The binder covers a sheet of strands, dotted with aromatic side chains and bordered by loops, on RPABC3 from Dothideomycetes, a subunit shared by DNA-directed RNA polymerases I, II and III.

Target sequence: MADATLFDDTFTLTSLNNQKYDRVSRVTGTSTDSSTILSLDINHEIYPVAVGETLQVVLASTLNLDGTKEDVSKGWREKTNEENSLADMFDYVCWGKVYRFEEGEGENIKVYVSFGGLLLYLEGPYKKLTPLRIDYVYLLIKK

Starting minibinder, 94 residues: GVELTVYEDEDGNLIIEAEFEEPLGDDYLLQANLLIGDKVRPRFFRRTEDENKYTLTIPKTDDYVRLVSLGYFDSDDLPVKILYENLELKEASQ

Computed backbone of the complex, before any changes:
């Protein structure tokens, strides 16, 4: 679990903006310790969320619970038993790419991740975000 | 652009074929995020013998299937390009 996990935090949602795309909302949230800010594009009809809810947000390098790498370039991944997949513990699992880092104020950094064009933005302490690299990642979300 | 063909095979699996006007290149991954029932899950297309054509197989399900996003990832360039969003692929069975 810990070997595959690059980021794991809990966010309270603070705003929703329904104006970005048809059925896509931009949500913002703040981590429980207030150190990290999230902005996430999400289809409100597919995964409804509301201001005030809390979400656990995980970024992982692999869905294999033993941390072994996956070869996603060859197409469809055969389902394994639940003990071998992190996805079974979450409701909303997407794959995408970390594509940009920027310096923030103080010791903060900004991280940009795309999931088929839906943006995840994180801004927070470099210590929490430093495991992330320009590379592919899974986003895993549950309430 | 890209042309999608969606059908079920003889075993009831949902097949999605994506055909491009030109090959994407060896470094590209074609990837979909799907809603299957009430869960969102990532799936990955396979290349076929045809350099322009990719296929994705979703095992037989009674659940509603919707394409949340479809895009490809370029090893040399950011950003990722979105090809489709929020497209219904299969109605739920009664």
């Amino acid at each position: 679990m810990a070997d595959a996990t690059l980021f794991d935090d809990t966010f309270t949602l603070t705003s929703l903006n329904n104006q970005k795309y048809d059925r896509v909302s931009r949500v913002t949230g703040t981590s429980t310790d207030s150190s990290t800010i999230l902005s996430l594009d999400i289809n409100h009809e597919i995964y409804p969320v509301a201001v005030g809810e809390t979400l656990q947000v995980v970024l992982a390098s692999t869905l294999n619970l033993d941390g072994t790498k996956e070869d996603v370039s060859k197409g469809w991944r055969e389902k394994t038993n639940e003990e071998n997949s992190l996805a079974d513990m979450f409701d909303y699992v997407c794959w995408g790419k970390v594509y940009r880092f920027e310096e923030g104020e103080g010791e903060n950094i900004k991280v940009y991740v795309s999931f088929g064009g839906l943006l995840l933005y994180l801004e927070g302490p470099y210590k929490k975000l430093t495991p992330l690299r320009i590379d592919y990642v899974y986003l895993l979300i549950k309430k | 652009g890209v042309e999608l063909t969606v059908y079920e095979d003889e075993d009831g699996n949902l097949i999605i074929e994506a055909e491009f006007e030109e090959p994407l290149g060896d470094d590209y991954l074609l990837q979909a995020n799907l809603l299957i029932g009430d869960k969102v899950r990532p799936r990955f297309f396979r290349r076929t013998e045809d350099e322009n054509k990719y296929t994705l197989t979703i095992p037989k399900t009674d659940d509603y299937v919707r394409l949340v996003s479809l895009g490809y990832f370029d090893s040399d360039d950011l950003p990722v390009k979105i090809l489709y969003e929020n497209l219904e692929l299969k109605e739920a069975s009664q």

Every structure and binding outcome here is computed, not measured. Each candidate is compared with the parent sequence, the best design so far.

## Candidate 1

Q: What does L70M do to target engagement?

A: Predicted engagement hardly changes, so the parent sequence stays. Neither leucine nor methionine makes steady target contact from this strand position.

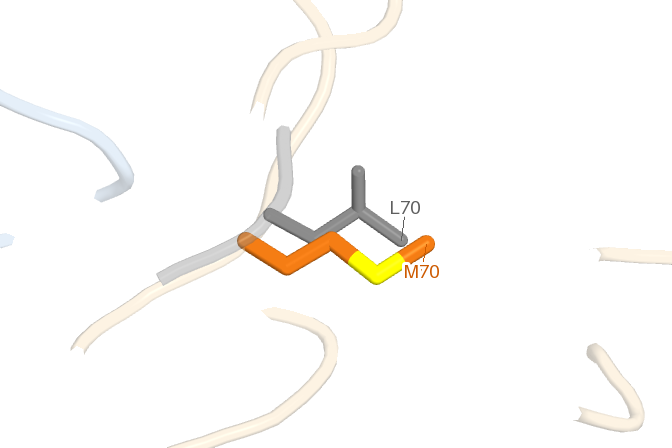
L70M, with the old side chain gray and the new orange; target residues, otherwise blue, are too distant to appear. Dashes in these pictures mark polar contacts in a single prediction; the text follows the consensus of the predictions, so the two can differ.

## Candidate 2

Q: Could F73L weaken the interaction?

A: Yes, it is predicted to. Binder Phe73 rests against target Trp95, Gly96, Lys97 and Tyr136, while the leucine version finds no reliable placement. A broad ring probably covers this patch better.

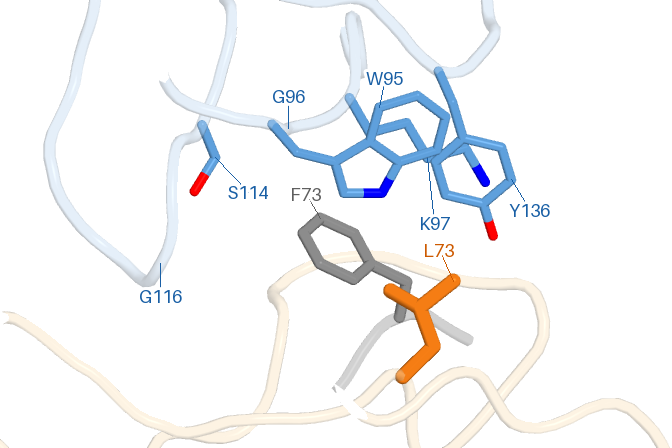
F73L beside target Trp95, Gly96, Lys97 and Tyr136.

## Candidate 3

Q: Is L29M deleterious to binding?

A: No, predicted binding improves, and this becomes the parent sequence. In its binder loop, methionine keeps leucine's contacts with target Val72 and Trp95 but leaves Ser73. Its flexibility may help neighbours settle, since the backbone of binder Asp74 gains a hydrogen bond to target Tyr136.

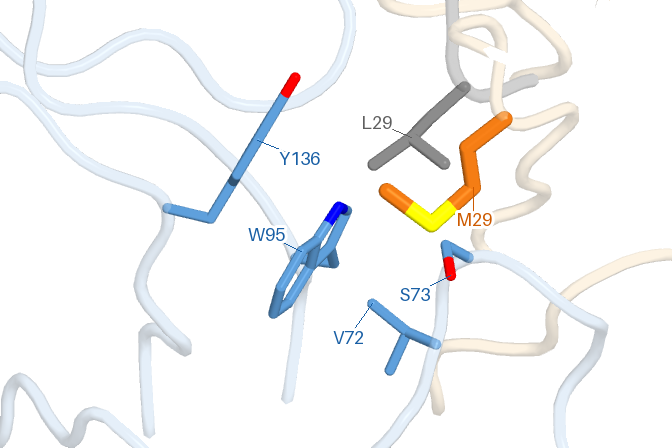
L29M beside target Val72, Ser73, Trp95 and Tyr136.

## Candidate 4

Q: Does F44I damage binding?

A: It does; modelled binding suffers badly. Binder Phe44 reaches from a loop to target Val72, Gly75 and Trp95. With isoleucine the complex becomes uncertain, suggesting that hydrophobicity cannot replace the ring's shape and reach.

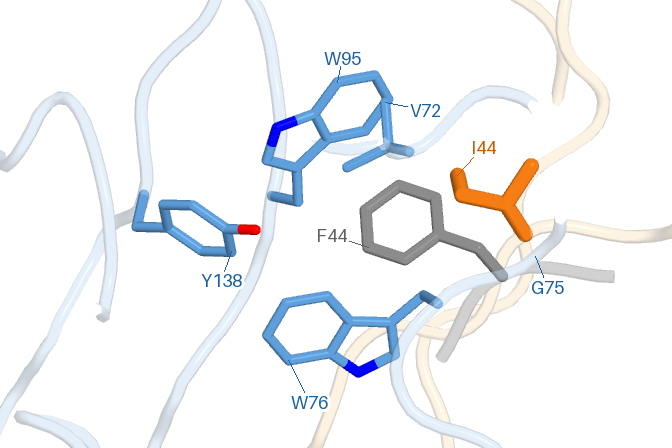
F44I beside target Val72, Gly75, Trp76 and Trp95.

## Candidate 5

Q: How does D74W affect engagement?

A: Expect weaker engagement. The backbone hydrogen bond from binder Asp74 to target Tyr136 disappears, and tryptophan's bulk finds no lasting partner. Polar links to target Glu45 and Asn43 also go.

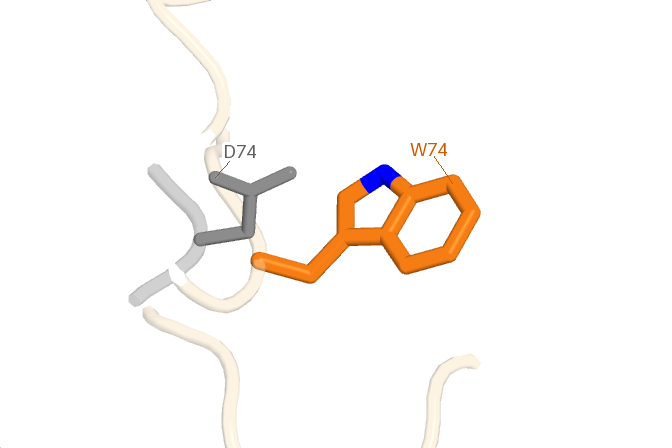
D74W, with no target residue near enough to show.

## Candidate 6

Q: Could Q31M+N33L+F44V+D77Q weaken the interaction?

A: Yes, greatly, in the prediction. The binder shifts. Its Met31 still meets target Trp95, but Leu33 cannot make asparagine's hydrogen bond to that residue's backbone. Binder Val44 loses the ring's packing, and Gln77 loses aspartate's salt bridge to target Lys97. No single swap can be blamed.

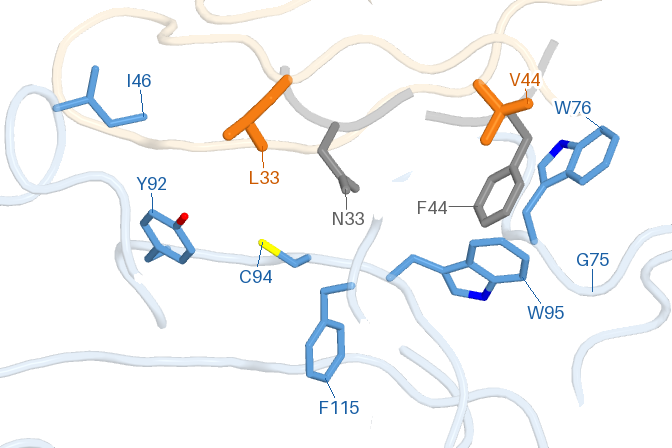
F44V and N33L near target Trp76, Cys94 and Trp95.

## Candidate 7

Q: Is V40N deleterious to binding?

A: Yes, predicted binding is far worse, with no dependable arrangement. Binder Val40 pairs its backbone with target Asp91 and Val93 while touching Tyr92. Asparagine, polar and less suited to strands, plausibly undermines both roles.

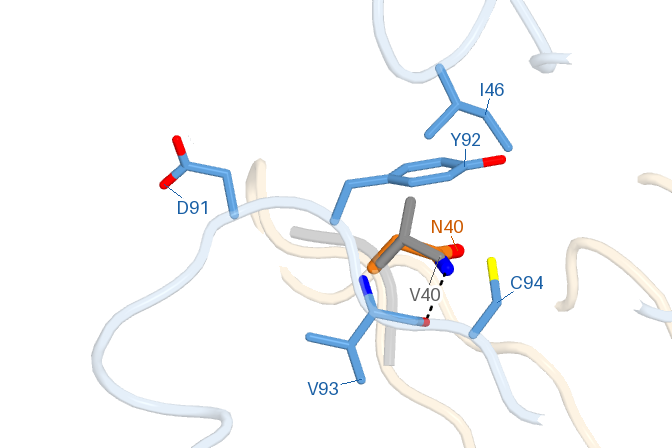
V40N beside target Asp91, Tyr92 and Val93.

## Candidate 8

Q: Does R41L+R43V+F44I+D77N damage binding?

A: It does; computed binding falls sharply, and placement is uncertain. In the parent sequence, Arg41 hydrogen-bonds to the backbone of target Ala87 and Phe90, Asp77 pairs with target Lys97, and Arg43 only grazes the surface. F44I is very harmful alone, so the other swaps' costs remain unknown.

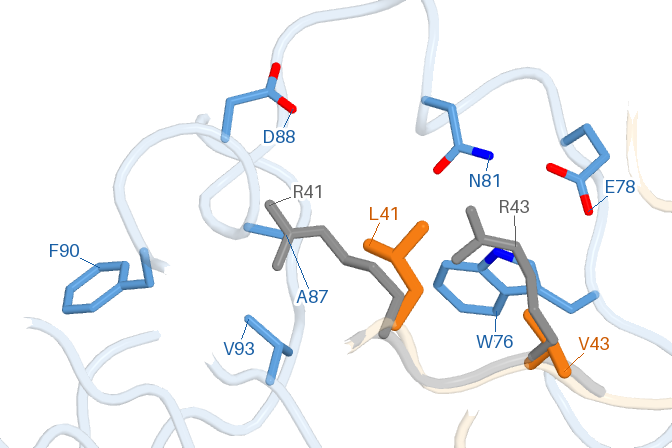
R41L and R43V overlaid on the earlier pose, near target Trp76, Ala87 and Phe90.

## Candidate 9

Q: What does L35V+F44N+F73Y+D77E do to engagement?

A: Expect much weaker engagement. Binder Val35 retains contact with target Ile46, and binder Tyr73 adds hydrogen bonds to the backbone of target Ser114 and Gly116. However, binder Asn44 loses the ring's packing, and Glu77 merely brushes target Lys97, formerly a salt-bridge partner. The losses apparently outweigh the new bonds.

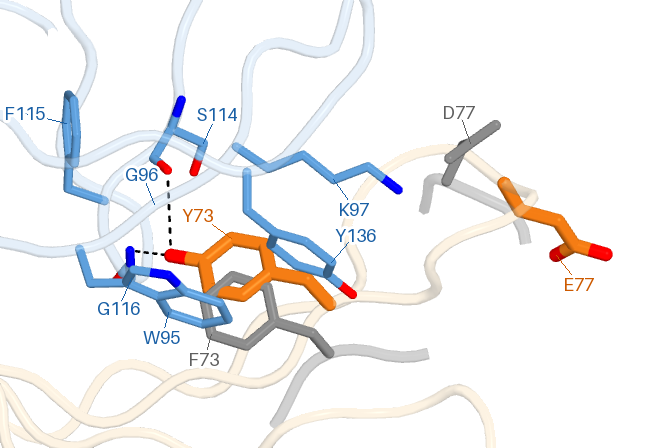
F73Y and D77E near target Lys97, Ser114, Gly116 and Tyr136.

## Candidate 10

Q: Could L83N weaken the interaction?

A: Unlikely; it is predicted to strengthen it, and the swap is kept. Neither residue at this loop position steadily touches the target, so the effect seems indirect. The binder repositions: its Met29 reaches target Tyr136, and its Gln31 meets target Gly96 and hydrogen-bonds to the Gly116 backbone. Binder Phe73 leaves target Trp95 and Tyr136.

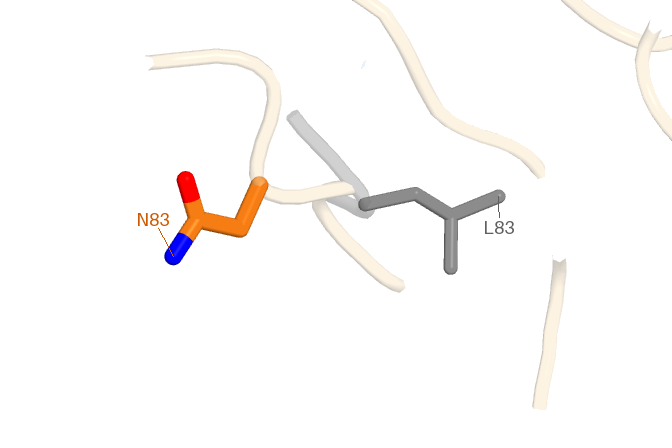
L83N, with the old binder overlaid on the new pose and no target residue nearby.

## Candidate 11

Q: Is D27S+K39G+R41V+R43M deleterious to binding?

A: Yes, severely so in the model, and the binder moves. Salt bridges from binder Lys39 and Arg43 to target Asp91 and Glu82 vanish, as does binder Asp27's backbone bond to target Tyr136. Binder Val41 touches target Trp76 but loses arginine's hydrogen bonds. Stripping positive charge beside this acidic patch probably contributes.

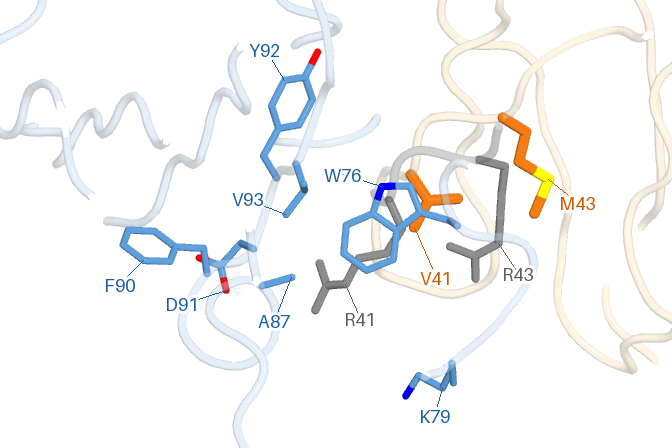
R41V and R43M near target Trp76, Ala87 and Asp91.

## Candidate 12

Q: Does R43H damage binding?

A: It does; predicted binding suffers. Binder Arg43 forms a salt bridge with target Glu82, whereas histidine only skims target Trp76. Shorter and mostly uncharged, it seems a poor partner for the acid.

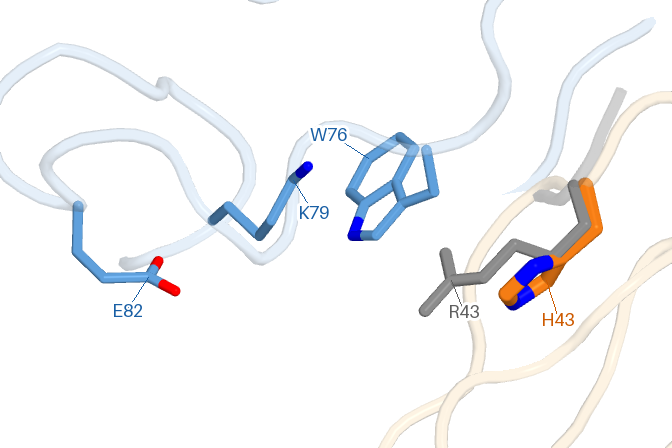
R43H beside target Trp76, Lys79 and Glu82.

## Candidate 13

Q: How does L4I+L67I+L70M+E91S affect engagement?

A: Expect stronger engagement; all four swaps enter the parent sequence. Binder positions 4, 67 and 91 lack steady target contact before and after, while position 70 trades a backbone hydrogen bond with target Gly116 for a glancing touch. Binder Arg66 replaces Val68 against target Ile46. These contacts do not explain the gain.

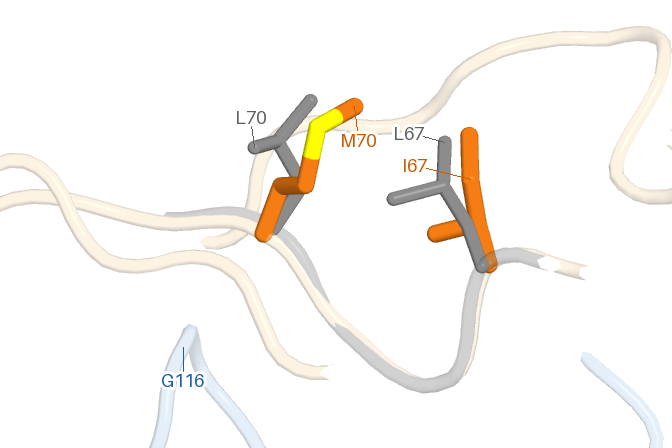
L70M and L67I with target Gly116.

## Candidate 14

Q: Could D27H weaken the interaction?

A: Yes, the modelled interaction weakens. Binder His27 makes a backbone hydrogen bond to target Tyr136, which aspartate now only grazes, but binder Phe44 loses contact with target Trp76. That packing may matter more than the added bond.

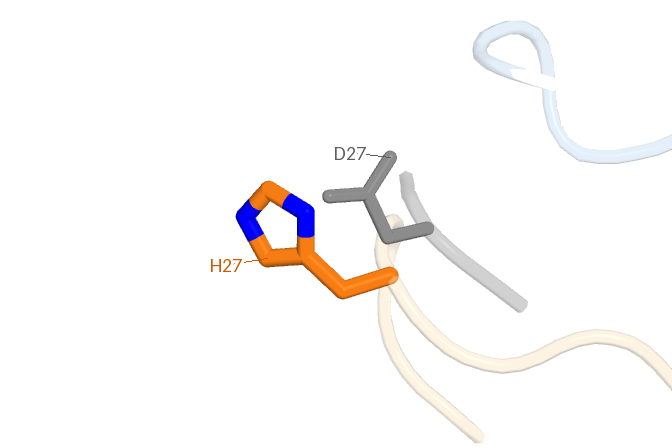
D27H, with no target residue close enough to draw.

## Candidate 15

Q: Is V40F deleterious to binding?

A: Yes, predicted binding drops steeply. Phenylalanine preserves the backbone pairing and reaches target Ile46 and Cys94 as well as Tyr92. Yet the binder shifts, its Gln31 leaving target Gly96 and Gly116, and its Asn33 leaving target Cys94. The ring may be too bulky to fit without displacing them.

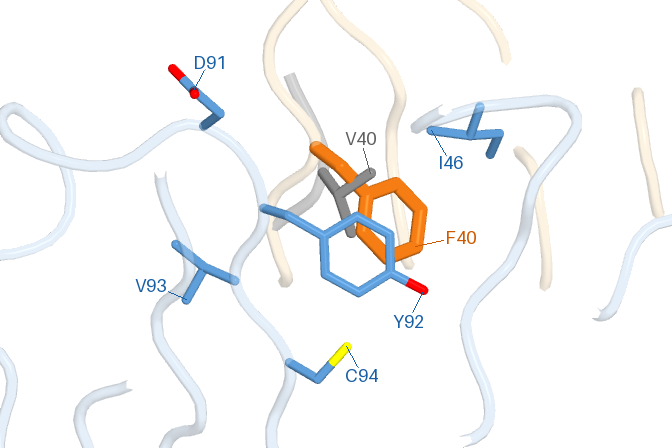
V40F beside target Ile46, Tyr92 and Cys94.

## Candidate 16

Q: Does M29F+R46S+F73Q+P79Y damage binding?

A: It does; computed binding suffers, and the pose changes. Binder Phe29 adds contact with target Trp95, and binder Tyr79 meets target Trp95, Gly96 and Gly116 instead of proline's partners, Tyr99 and Ser114. Binder Ser46 loosens the hold on target Trp76, and binder Gln73 gives up packing against target Lys97 and Tyr99. The new rings apparently fail to compensate.

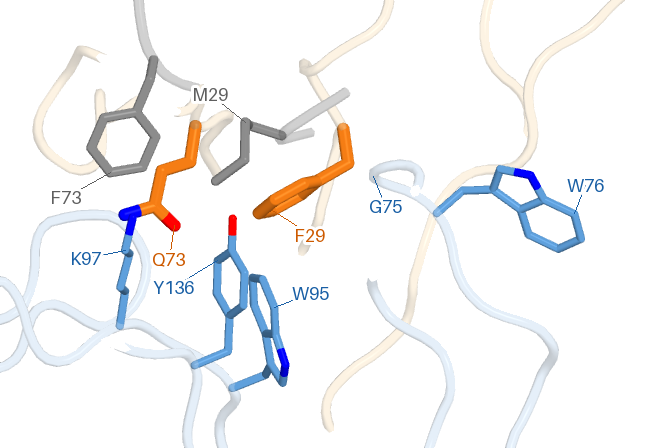
M29F and F73Q near target Trp95, Lys97 and Tyr136, with the old binder overlaid on the new pose.

## The resulting design

Candidate 13 is best overall, with far better predicted binding than the start. It carries L4I+L29M+L67I+L70M+L83N+E91S.

Final sequence: GVEITVYEDEDGNLIIEAEFEEPLGDDYMLQANLLIGDKVRPRFFRRTEDENKYTLTIPKTDDYVRIVSMGYFDSDDLPVKINYENLELKSASQ

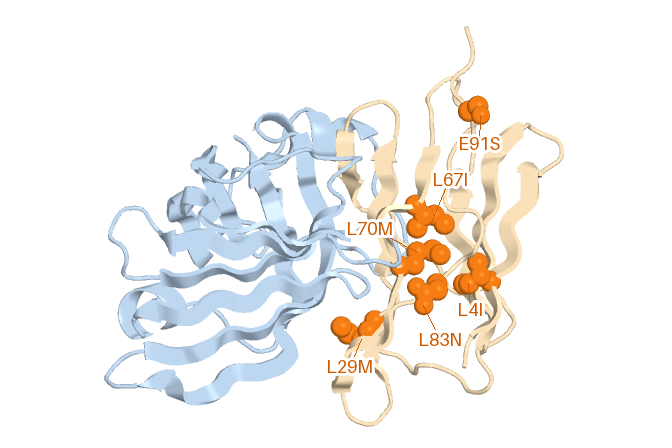
The final complex, with the target pale blue, the binder pale orange and changed side chains as orange spheres.

The predictions favor a binder strand paired with target Asp91 and Val93, with compact, nonpolar valine at binder position 40. Around it, binder Lys39, Arg41 and Arg43 offer long, positive side chains to target Asp91 and Glu82, although only Arg43 is tested alone.

They also favor phenylalanine at binder position 44, against target Trp76 and Trp95, and at 73, against target Lys97 and Tyr99. Flexible methionine suits binder position 29, while polar Gln31 and Asn33 bond to the target's backbone. Away from the interface, asparagine is preferred to leucine at binder position 83.

The predictions discourage removing either ring, putting a polar or bulky residue at position 40, or neutralizing the basic stretch. An added contact is no assurance of improvement when established ones are lost.